# Designing a minibinder against a phage minor tail protein

The target was a minor tail protein from unclassified Caudoviricetes, possibly a single domain of it.

Target sequence: MGPASALNYAAQHGSVVTIVPADFYDEPVPFTGTVREIPAIPSVYEIRPLGHGHIHRVMADDVAEVIFE

Starting minibinder: GSYTLKAKKDGDDFDLSAYDSDGNLLKSSDDFIVRKIEGGTVMYVKITDDVEAFIYYDEDEKKFYYAAFDIDKDFEFYVTVDAKGLTAVITPQ

Computed backbone of the complex, before any changes:
Amino acid sequence: MGPASALNYAAQHGSVVTIVPADFYDEPVPFTGTVREIPAIPSVYEIRPLGHGHIHRVMADDVAEVIFE
Amino acid sequence: GSYTLKAKKDGDDFDLSAYDSDGNLLKSSDDFIVRKIEGGTVMYVKITDDVEAFIYYDEDEKKFYYAAFDIDKDFEFYVTVDAKGLTAVITPQ
């Protein structure tokens, strides 16, 4: 399952995932949470932390791996 | 403060900009990340350390959509449709 399909699945099912960002010039730091789509903005996903932490918003093309927890 | 987000299609590319409430230019096209996807183009900018925005141009509808967020707060979300070009005022909380 590619990253975009995995993100869409996670958003639909309320899955907890760990996102491994694609390396594009900085040290990638994985982040974990539940996934939401952004209305009217395709291919962008919001990763909401389970507890304290920042909400991350990523384009699917910038995700190297989606790990289902 | 408020910000103004602008987008206009320019041939195969986009003219993109973001302004503060005084009209000062904060970001221009080179500051946006642009990703072509099936059906259109997604554009991203971090206007300030605390405010980010996404723009989607739907190639079929020939319309712009946008969403803006305060990165440190739970959620502020704006969706507006504009047929000819985007001019959007973003007011973080």

Every structure and every change in binding described here was predicted by computation, and none was confirmed by measurement.

## Around the target's Ala40 and Glu46

Versus the starting binder, the Tyr65Asn/Phe75Lys design was probably the stronger binder. On the binder's sixth strand, Tyr65 had rested against the target's Ala40. Asn65 kept that contact and hydrogen-bonded to the Ala40 backbone, a job that suits a small amide. In a binder loop, Lys75 gave up the contact Phe75 had made with the target's Glu46. The binder's Val42 and Phe54 now reached the target's Ile41, although its Asp74 lost a salt bridge to the target's Arg48. The new hydrogen bond may have helped, but neither replacement was tested alone. Both were carried forward, making this design the current lead.

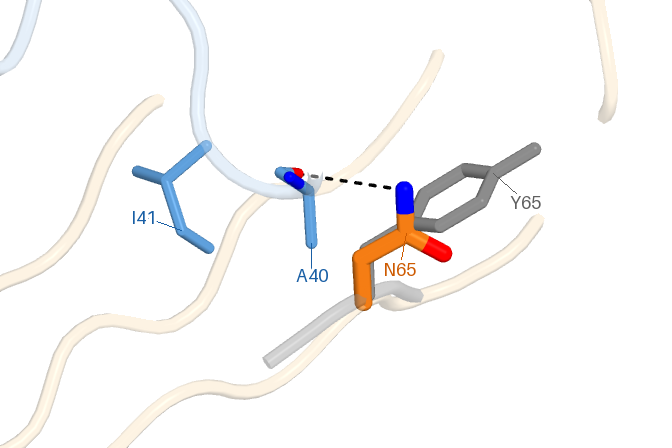
Tyr65Asn beside the target's Ala40 and Ile41, with the old side chain in gray, the new one in orange and target residues in blue. Only one of the repeated predictions is pictured each time, with dashes for its possible hydrogen bonds; some don't hold up in repeat predictions, and the text doesn't count them.

## The binder's central strands

The Glu52Asp/Tyr56Leu design was probably a much worse binder than the current lead. On the fifth strand, Glu52 had formed a salt bridge with the target's Arg57, while Tyr56 lay against the target's Ile41 and Pro42. The variant could not be placed reliably on the target. Aspartate keeps the charge but has less reach, and leucine lacks a flat ring to set against proline, so either could have contributed.

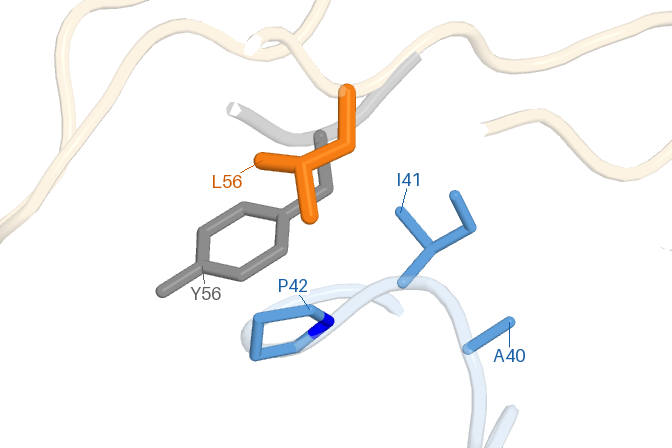
Tyr56Leu near the target's Ala40, Ile41 and Pro42.

The binder bearing Glu52Ala/Tyr56Glu was predicted to engage the target far less tightly than the current lead. Its position on the target was again uncertain. Alanine cannot pair with the target's Arg57, and glutamate put a charge where the tyrosine had covered a nonpolar patch.

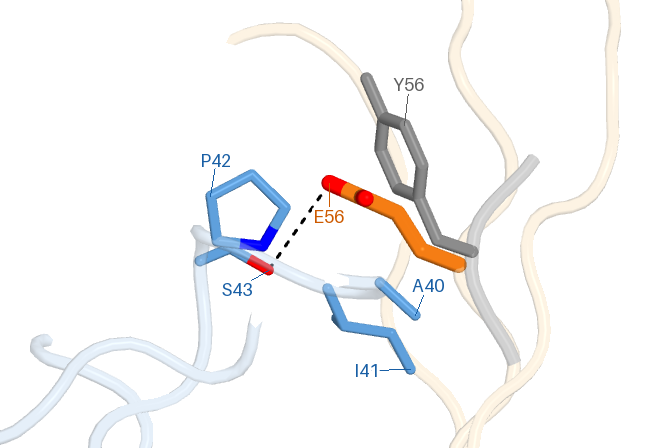
Tyr56Glu near the target's Ala40, Ile41, Pro42 and Ser43.

Arg35Tyr/Ile55Asp, when placed in the current lead, shifted predicted binding very unfavorably. Arg35, on the third strand, had touched the target's Met59 and formed a salt bridge with its Asp62, which neutral tyrosine cannot do. The binder's Ile55 had only grazed the target's Ile41, but aspartate is a poor strand former and may have disturbed the fold. No dependable binding arrangement emerged.

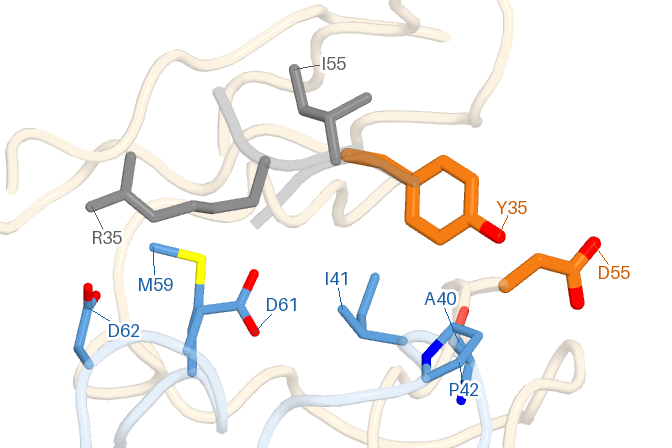
Arg35Tyr/Ile55Asp laid onto the earlier design's pose, with the target's Ile41, Pro42, Met59 and Asp62.

Glu52Asn/Phe54Val was likely a major setback. The ring of the binder's Phe54 had spanned the target's Ile41, Val44 and Arg57, more surface than valine could be expected to cover. Asparagine also removed the charge that had paired with Arg57. The model of this complex was too uncertain to show new contacts.

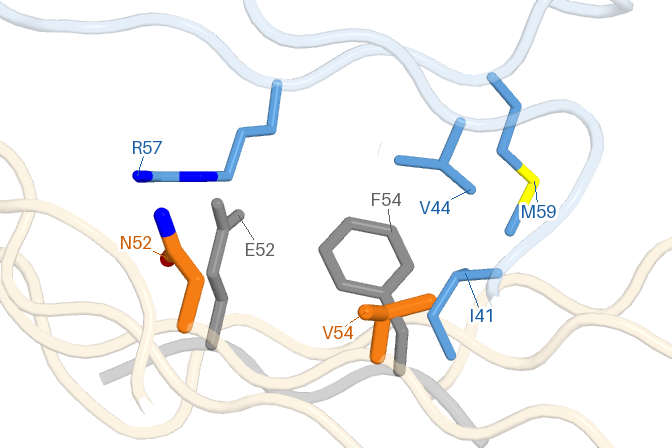
Glu52Asn/Phe54Val with the target's Ile41, Val44, Arg57 and Met59.

Under Tyr56Met/Asp72Thr, predicted affinity went down sharply. Met56 still touched the target's Ile41 and Pro42, but the binder's Ile37, Asn65 and Ala67 lost interactions with that same loop. In a binder loop, Thr72 lacked the backbone hydrogen bond that Asp72 had made with the target's His54. Leucine, glutamate and methionine had now all accompanied losses at position 56, suggesting that the aromatic ring mattered, though each came with another replacement.

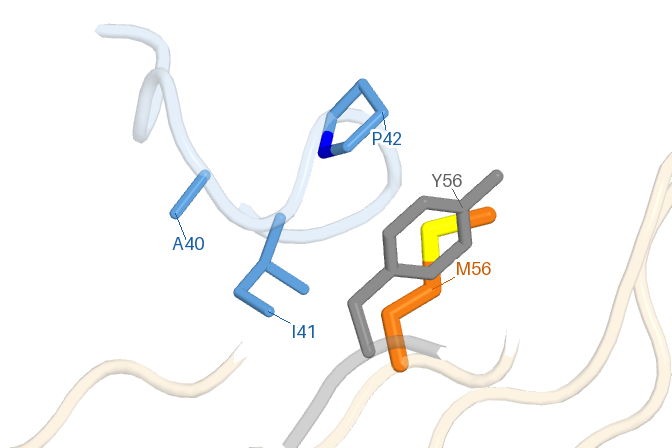
Tyr56Met beside the target's Ala40, Ile41 and Pro42.

## Facing the target's Arg57 and Met59

Versus the current lead, the Phe69Ser/Ile71Ala design was probably by far the weaker binder. Phe69, on the sixth strand, had lain against the target's Ile38 and Arg57, and a small polar serine would leave much of that surface uncovered. The binder's Ile71 had made a backbone hydrogen bond with the target's His54, which alanine could in principle retain. The variant found no reliable placement.

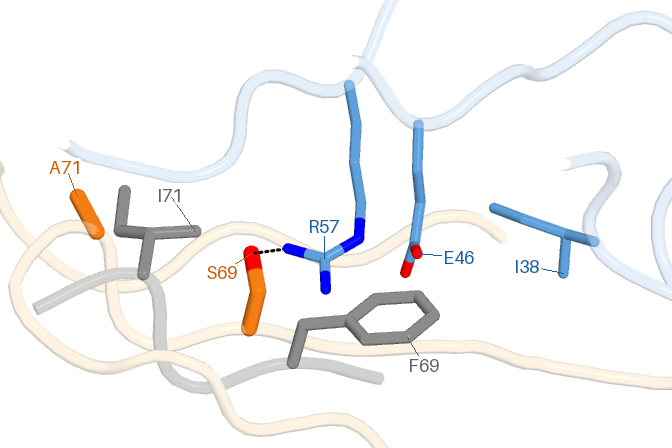
Phe69Ser/Ile71Ala with the target's Ile38, Glu46 and Arg57.

Tyr44Phe/Phe69Pro probably made a much worse binder. Tyr44, on the fourth strand, had touched the target's Met59, and phenylalanine removed only its hydroxyl. Proline was the more drastic replacement, taking away both the aromatic ring at position 69 and a backbone NH within a strand. It was the likelier cause, but the complex was too poorly defined to tell.

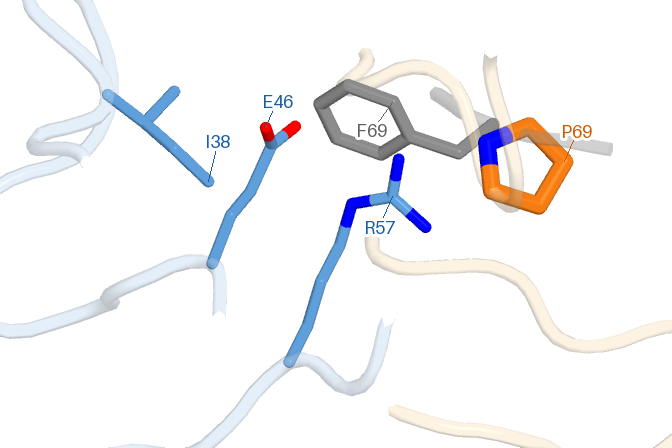
Phe69Pro near the target's Ile38, Glu46 and Arg57.

The binder bearing Val42His/Ile55Val was expected to hold the target much less tightly than the current lead. Val42, on the fourth strand, had touched the target's Ile41 and Met59. His42 kept those contacts and hydrogen-bonded to the backbone of the target's Pro42, while Val55 lost the faint contact with Ile41. However, the binder's Ile33 came away from Met59, and its Ile37 from the target's Pro42 and Ser43. The bulkier histidine may have gained its bond at its neighbors' expense.

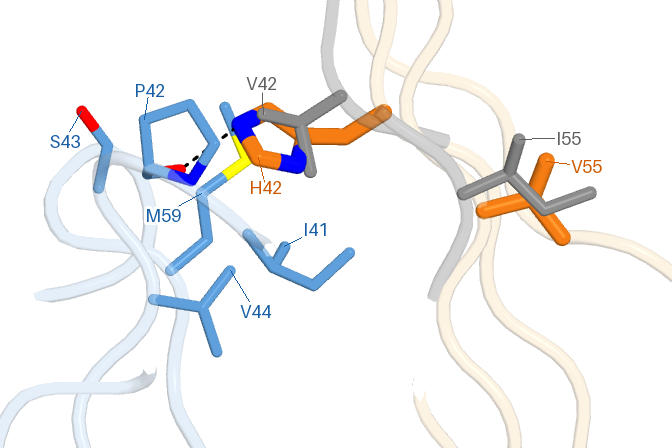
Val42His/Ile55Val with the target's Ile41, Pro42, Ser43, Val44 and Met59.

## The margins of the binding face

Tyr66Val/Thr80Ser, introduced into the current lead, shifted predicted binding favorably. On the sixth strand, Tyr66 had brushed the target's Ala40 and Ile41, and Val66 brushed only Ile41. Position 80, on the seventh strand, had no lasting contact before or after. Elsewhere, the binder's Asp70 gained a backbone hydrogen bond with the target's Arg57, and its Arg35 and Asp72 reached the target's Asp61 and His54, respectively. Some other contacts lapsed, including the binder's Ile71 bond to His54. Any benefit was probably indirect, perhaps a small resettling of the sheet. This design became the current lead.

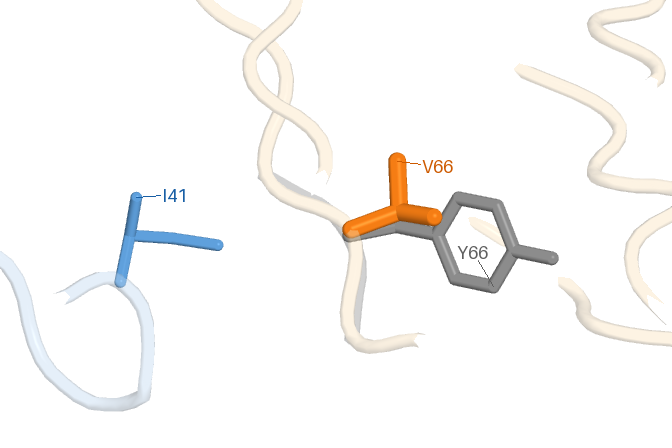
Tyr66Val near the target's Ile41.

Lys8Val/Asp22Lys was likely a setback. Neither position, on the binder's first strand and in a loop respectively, made steady contact with the target before or after replacement. The contacts did not explain this result.

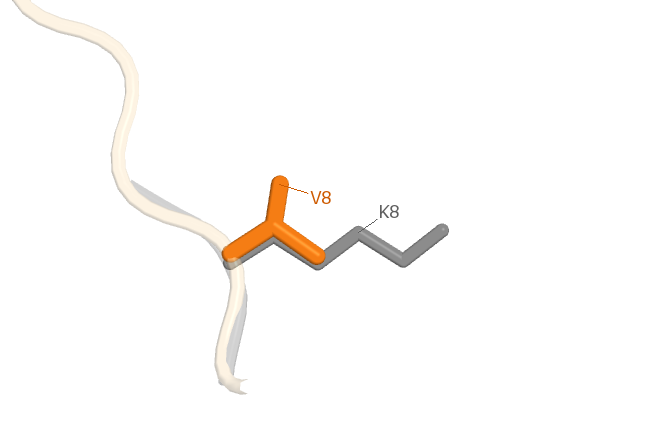
Lys8Val, with no target residue close enough to be drawn.

## Around the target's Arg48, Arg57 and Asp62

Under Asp70Leu/Asp74Ile, computed affinity went down. In the current lead, the binder's loop residue Asp74 formed a salt bridge with the target's Arg48 and touched its Ile55, despite lying near the like-charged Glu46. Ile74 offered only nonpolar contact with Arg48. Leu70 barely reached the target's Arg57, losing the backbone hydrogen bond. The binder's Asp72 gained other hydrogen bonds but lost its backbone-to-backbone bond with the target's Ile55. Relieving the charge repulsion apparently did not repay these losses.

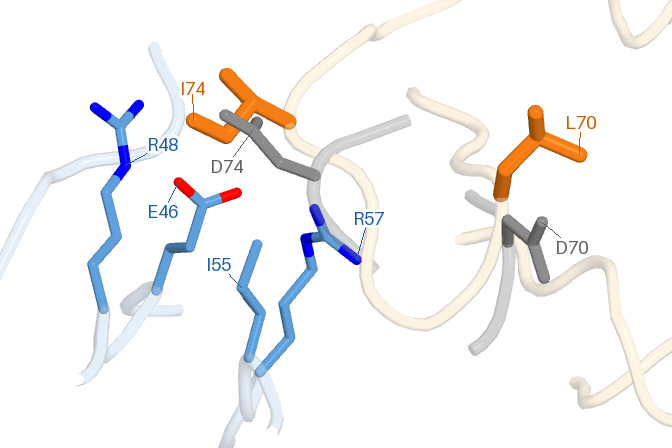
Asp70Leu/Asp74Ile with the target's Glu46, Arg48, Ile55 and Arg57.

Versus the current lead, the Asp74Ile/Lys84Asp design was probably a far weaker binder. Isoleucine again removed the charge facing the target's Arg48, and this time the binder could not be positioned with confidence. Lys84, in a binder loop, had made no steady target contact, so the contacts left the size of the drop unexplained.

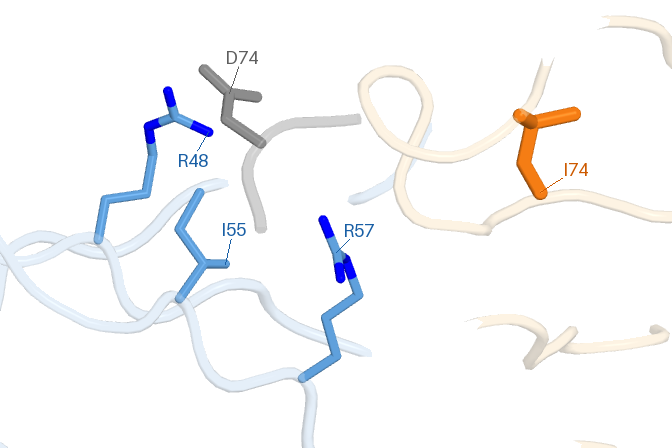
Asp74Ile laid onto the earlier design's pose, with the target's Arg48, Ile55 and Arg57.

Phe14Tyr/Asp60Asn/Asp74Ile probably gave a worse binder. Binder positions 14 and 60 stayed out of steady contact with the target. Ile74 leaned on the target's Arg48 without a salt bridge, and the binder's Asp72 again lost its backbone bond to the target's Ile55. This repetition pointed toward position 74.

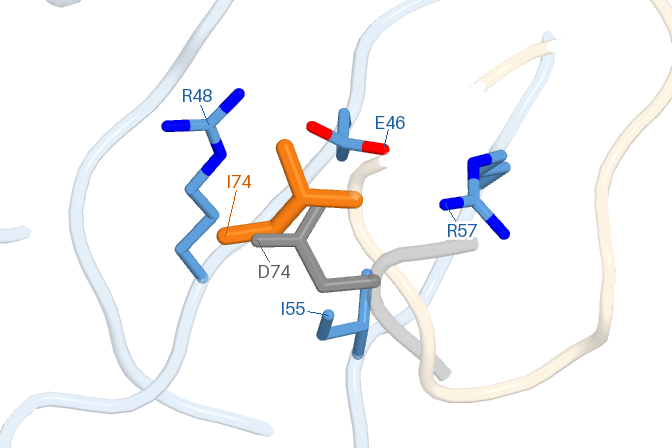
Asp74Ile with the target's Glu46, Arg48, Ile55 and Arg57.

The binder bearing Asp58Asn/Asp74Ile was predicted to engage the target far less tightly than the current lead. Asp58, on the fifth strand, had no lasting target contact to lose, whereas Asp74 had its salt bridge. No trustworthy model of the complex was obtained.

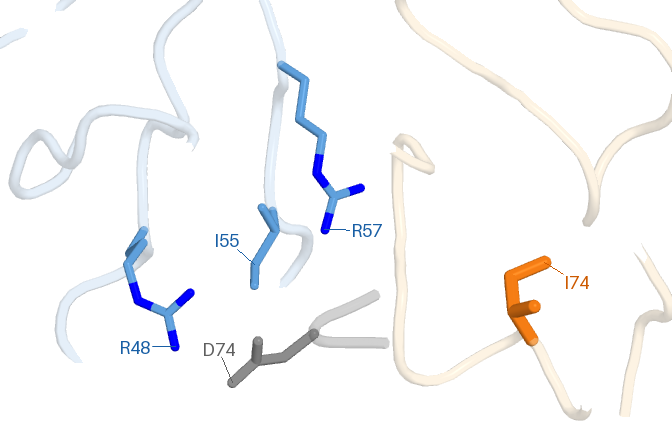
Asp74Ile laid onto the earlier design's pose, near the target's Arg48, Ile55 and Arg57.

Asp74Ile/Val79Gly, when placed in the current lead, moved predicted binding strongly in the unfavorable direction. Ile74 again merely touched the target's Arg48. The binder's Asp70 and Asp72 lost their backbone bonds to the target's Arg57 and Ile55, respectively. Position 79 made no steady target contact, but glycine may have loosened the seventh strand and deepened the loss.

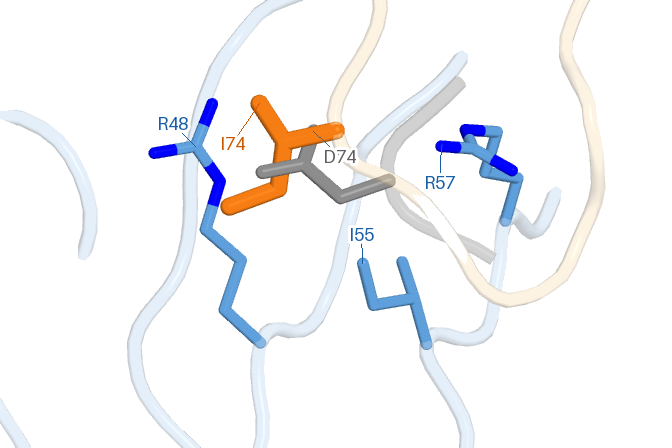
Asp74Ile beside the target's Arg48, Ile55 and Arg57.

Arg35His/Asp58Asn/Asp70Leu was likely an improvement. His35 kept the contacts Arg35 had made with the target's Met59 and Asp61, and traded the salt bridge with its Asp62 for close contact and a hydrogen bond. A compact polar ring may suit this spot. Asn58 made no steady contact, and Leu70 retained the backbone bond to the target's Arg57, which needs no particular side chain. No single replacement could be credited, but seeing Asn58 and Leu70 succeed alongside Asp74 strengthened the case against Ile74. All three were kept.

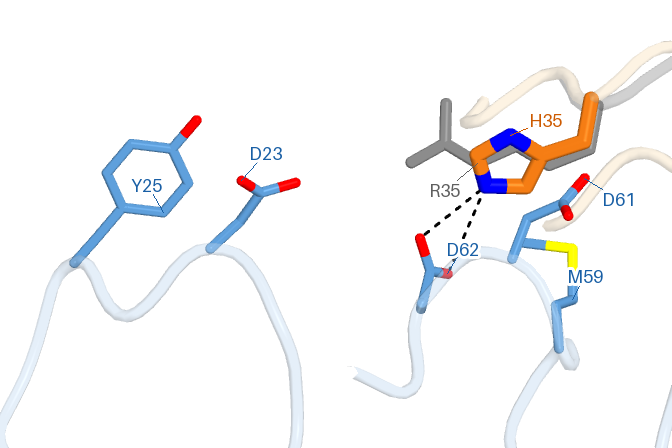
Arg35His with the target's Asp23, Tyr25, Met59, Asp61 and Asp62.

## The interface as a whole

That last design was the best overall. It carried Arg35His/Asp58Asn/Tyr65Asn/Tyr66Val/Asp70Leu/Phe75Lys/Thr80Ser, had a confidently modelled interface and was predicted to bind far better than the starting binder.

Final sequence: GSYTLKAKKDGDDFDLSAYDSDGNLLKSSDDFIVHKIEGGTVMYVKITDDVEAFIYYNEDEKKFNVAAFLIDKDKEFYVSVDAKGLTAVITPQ

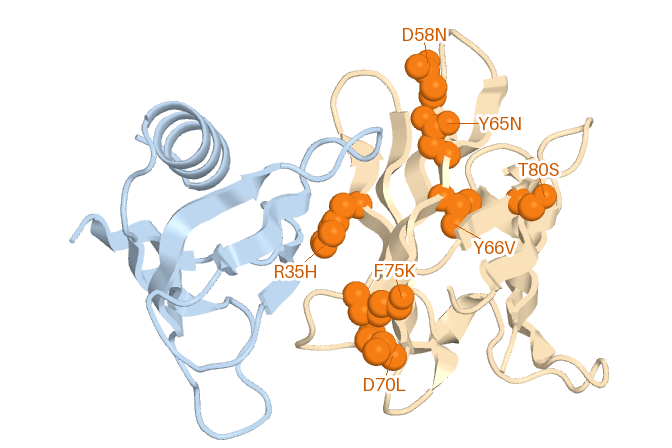
The final complex, with the target in pale blue, the binder in pale orange and side chains that differ from the start as orange spheres.

The predictions favored a binder with an aromatic center: Phe54 against the target's Val44, Arg57 and Met59, Tyr56 against its Ile41 and Pro42, and Phe69 against its Ile38 and Arg57. Beside these, the binder's Ile33, Val42 and Tyr44 covered Met59, while its Ile37 met the target's Pro42 and Ser43.

Around that center, the predictions favored acidic binder residues facing the target's arginines, with Glu52 for Arg57 and Asp74 for Arg48. They also favored compact hydrogen-bonding side chains, with Asn65 for the target's Ala40 backbone and His35 for its Asp62. The backbone of binder residues 70, 72 and 73 bonded to the target's Ile55 and Arg57, so the shape of that stretch appeared worth preserving.

Since replacements always came in groups, the cautions were inferences. The predictions argued against removing the central aromatic rings, shortening or neutralizing Glu52, putting isoleucine at 74, crowding position 42, and placing proline, glycine or a potentially buried charge within the binder's strands.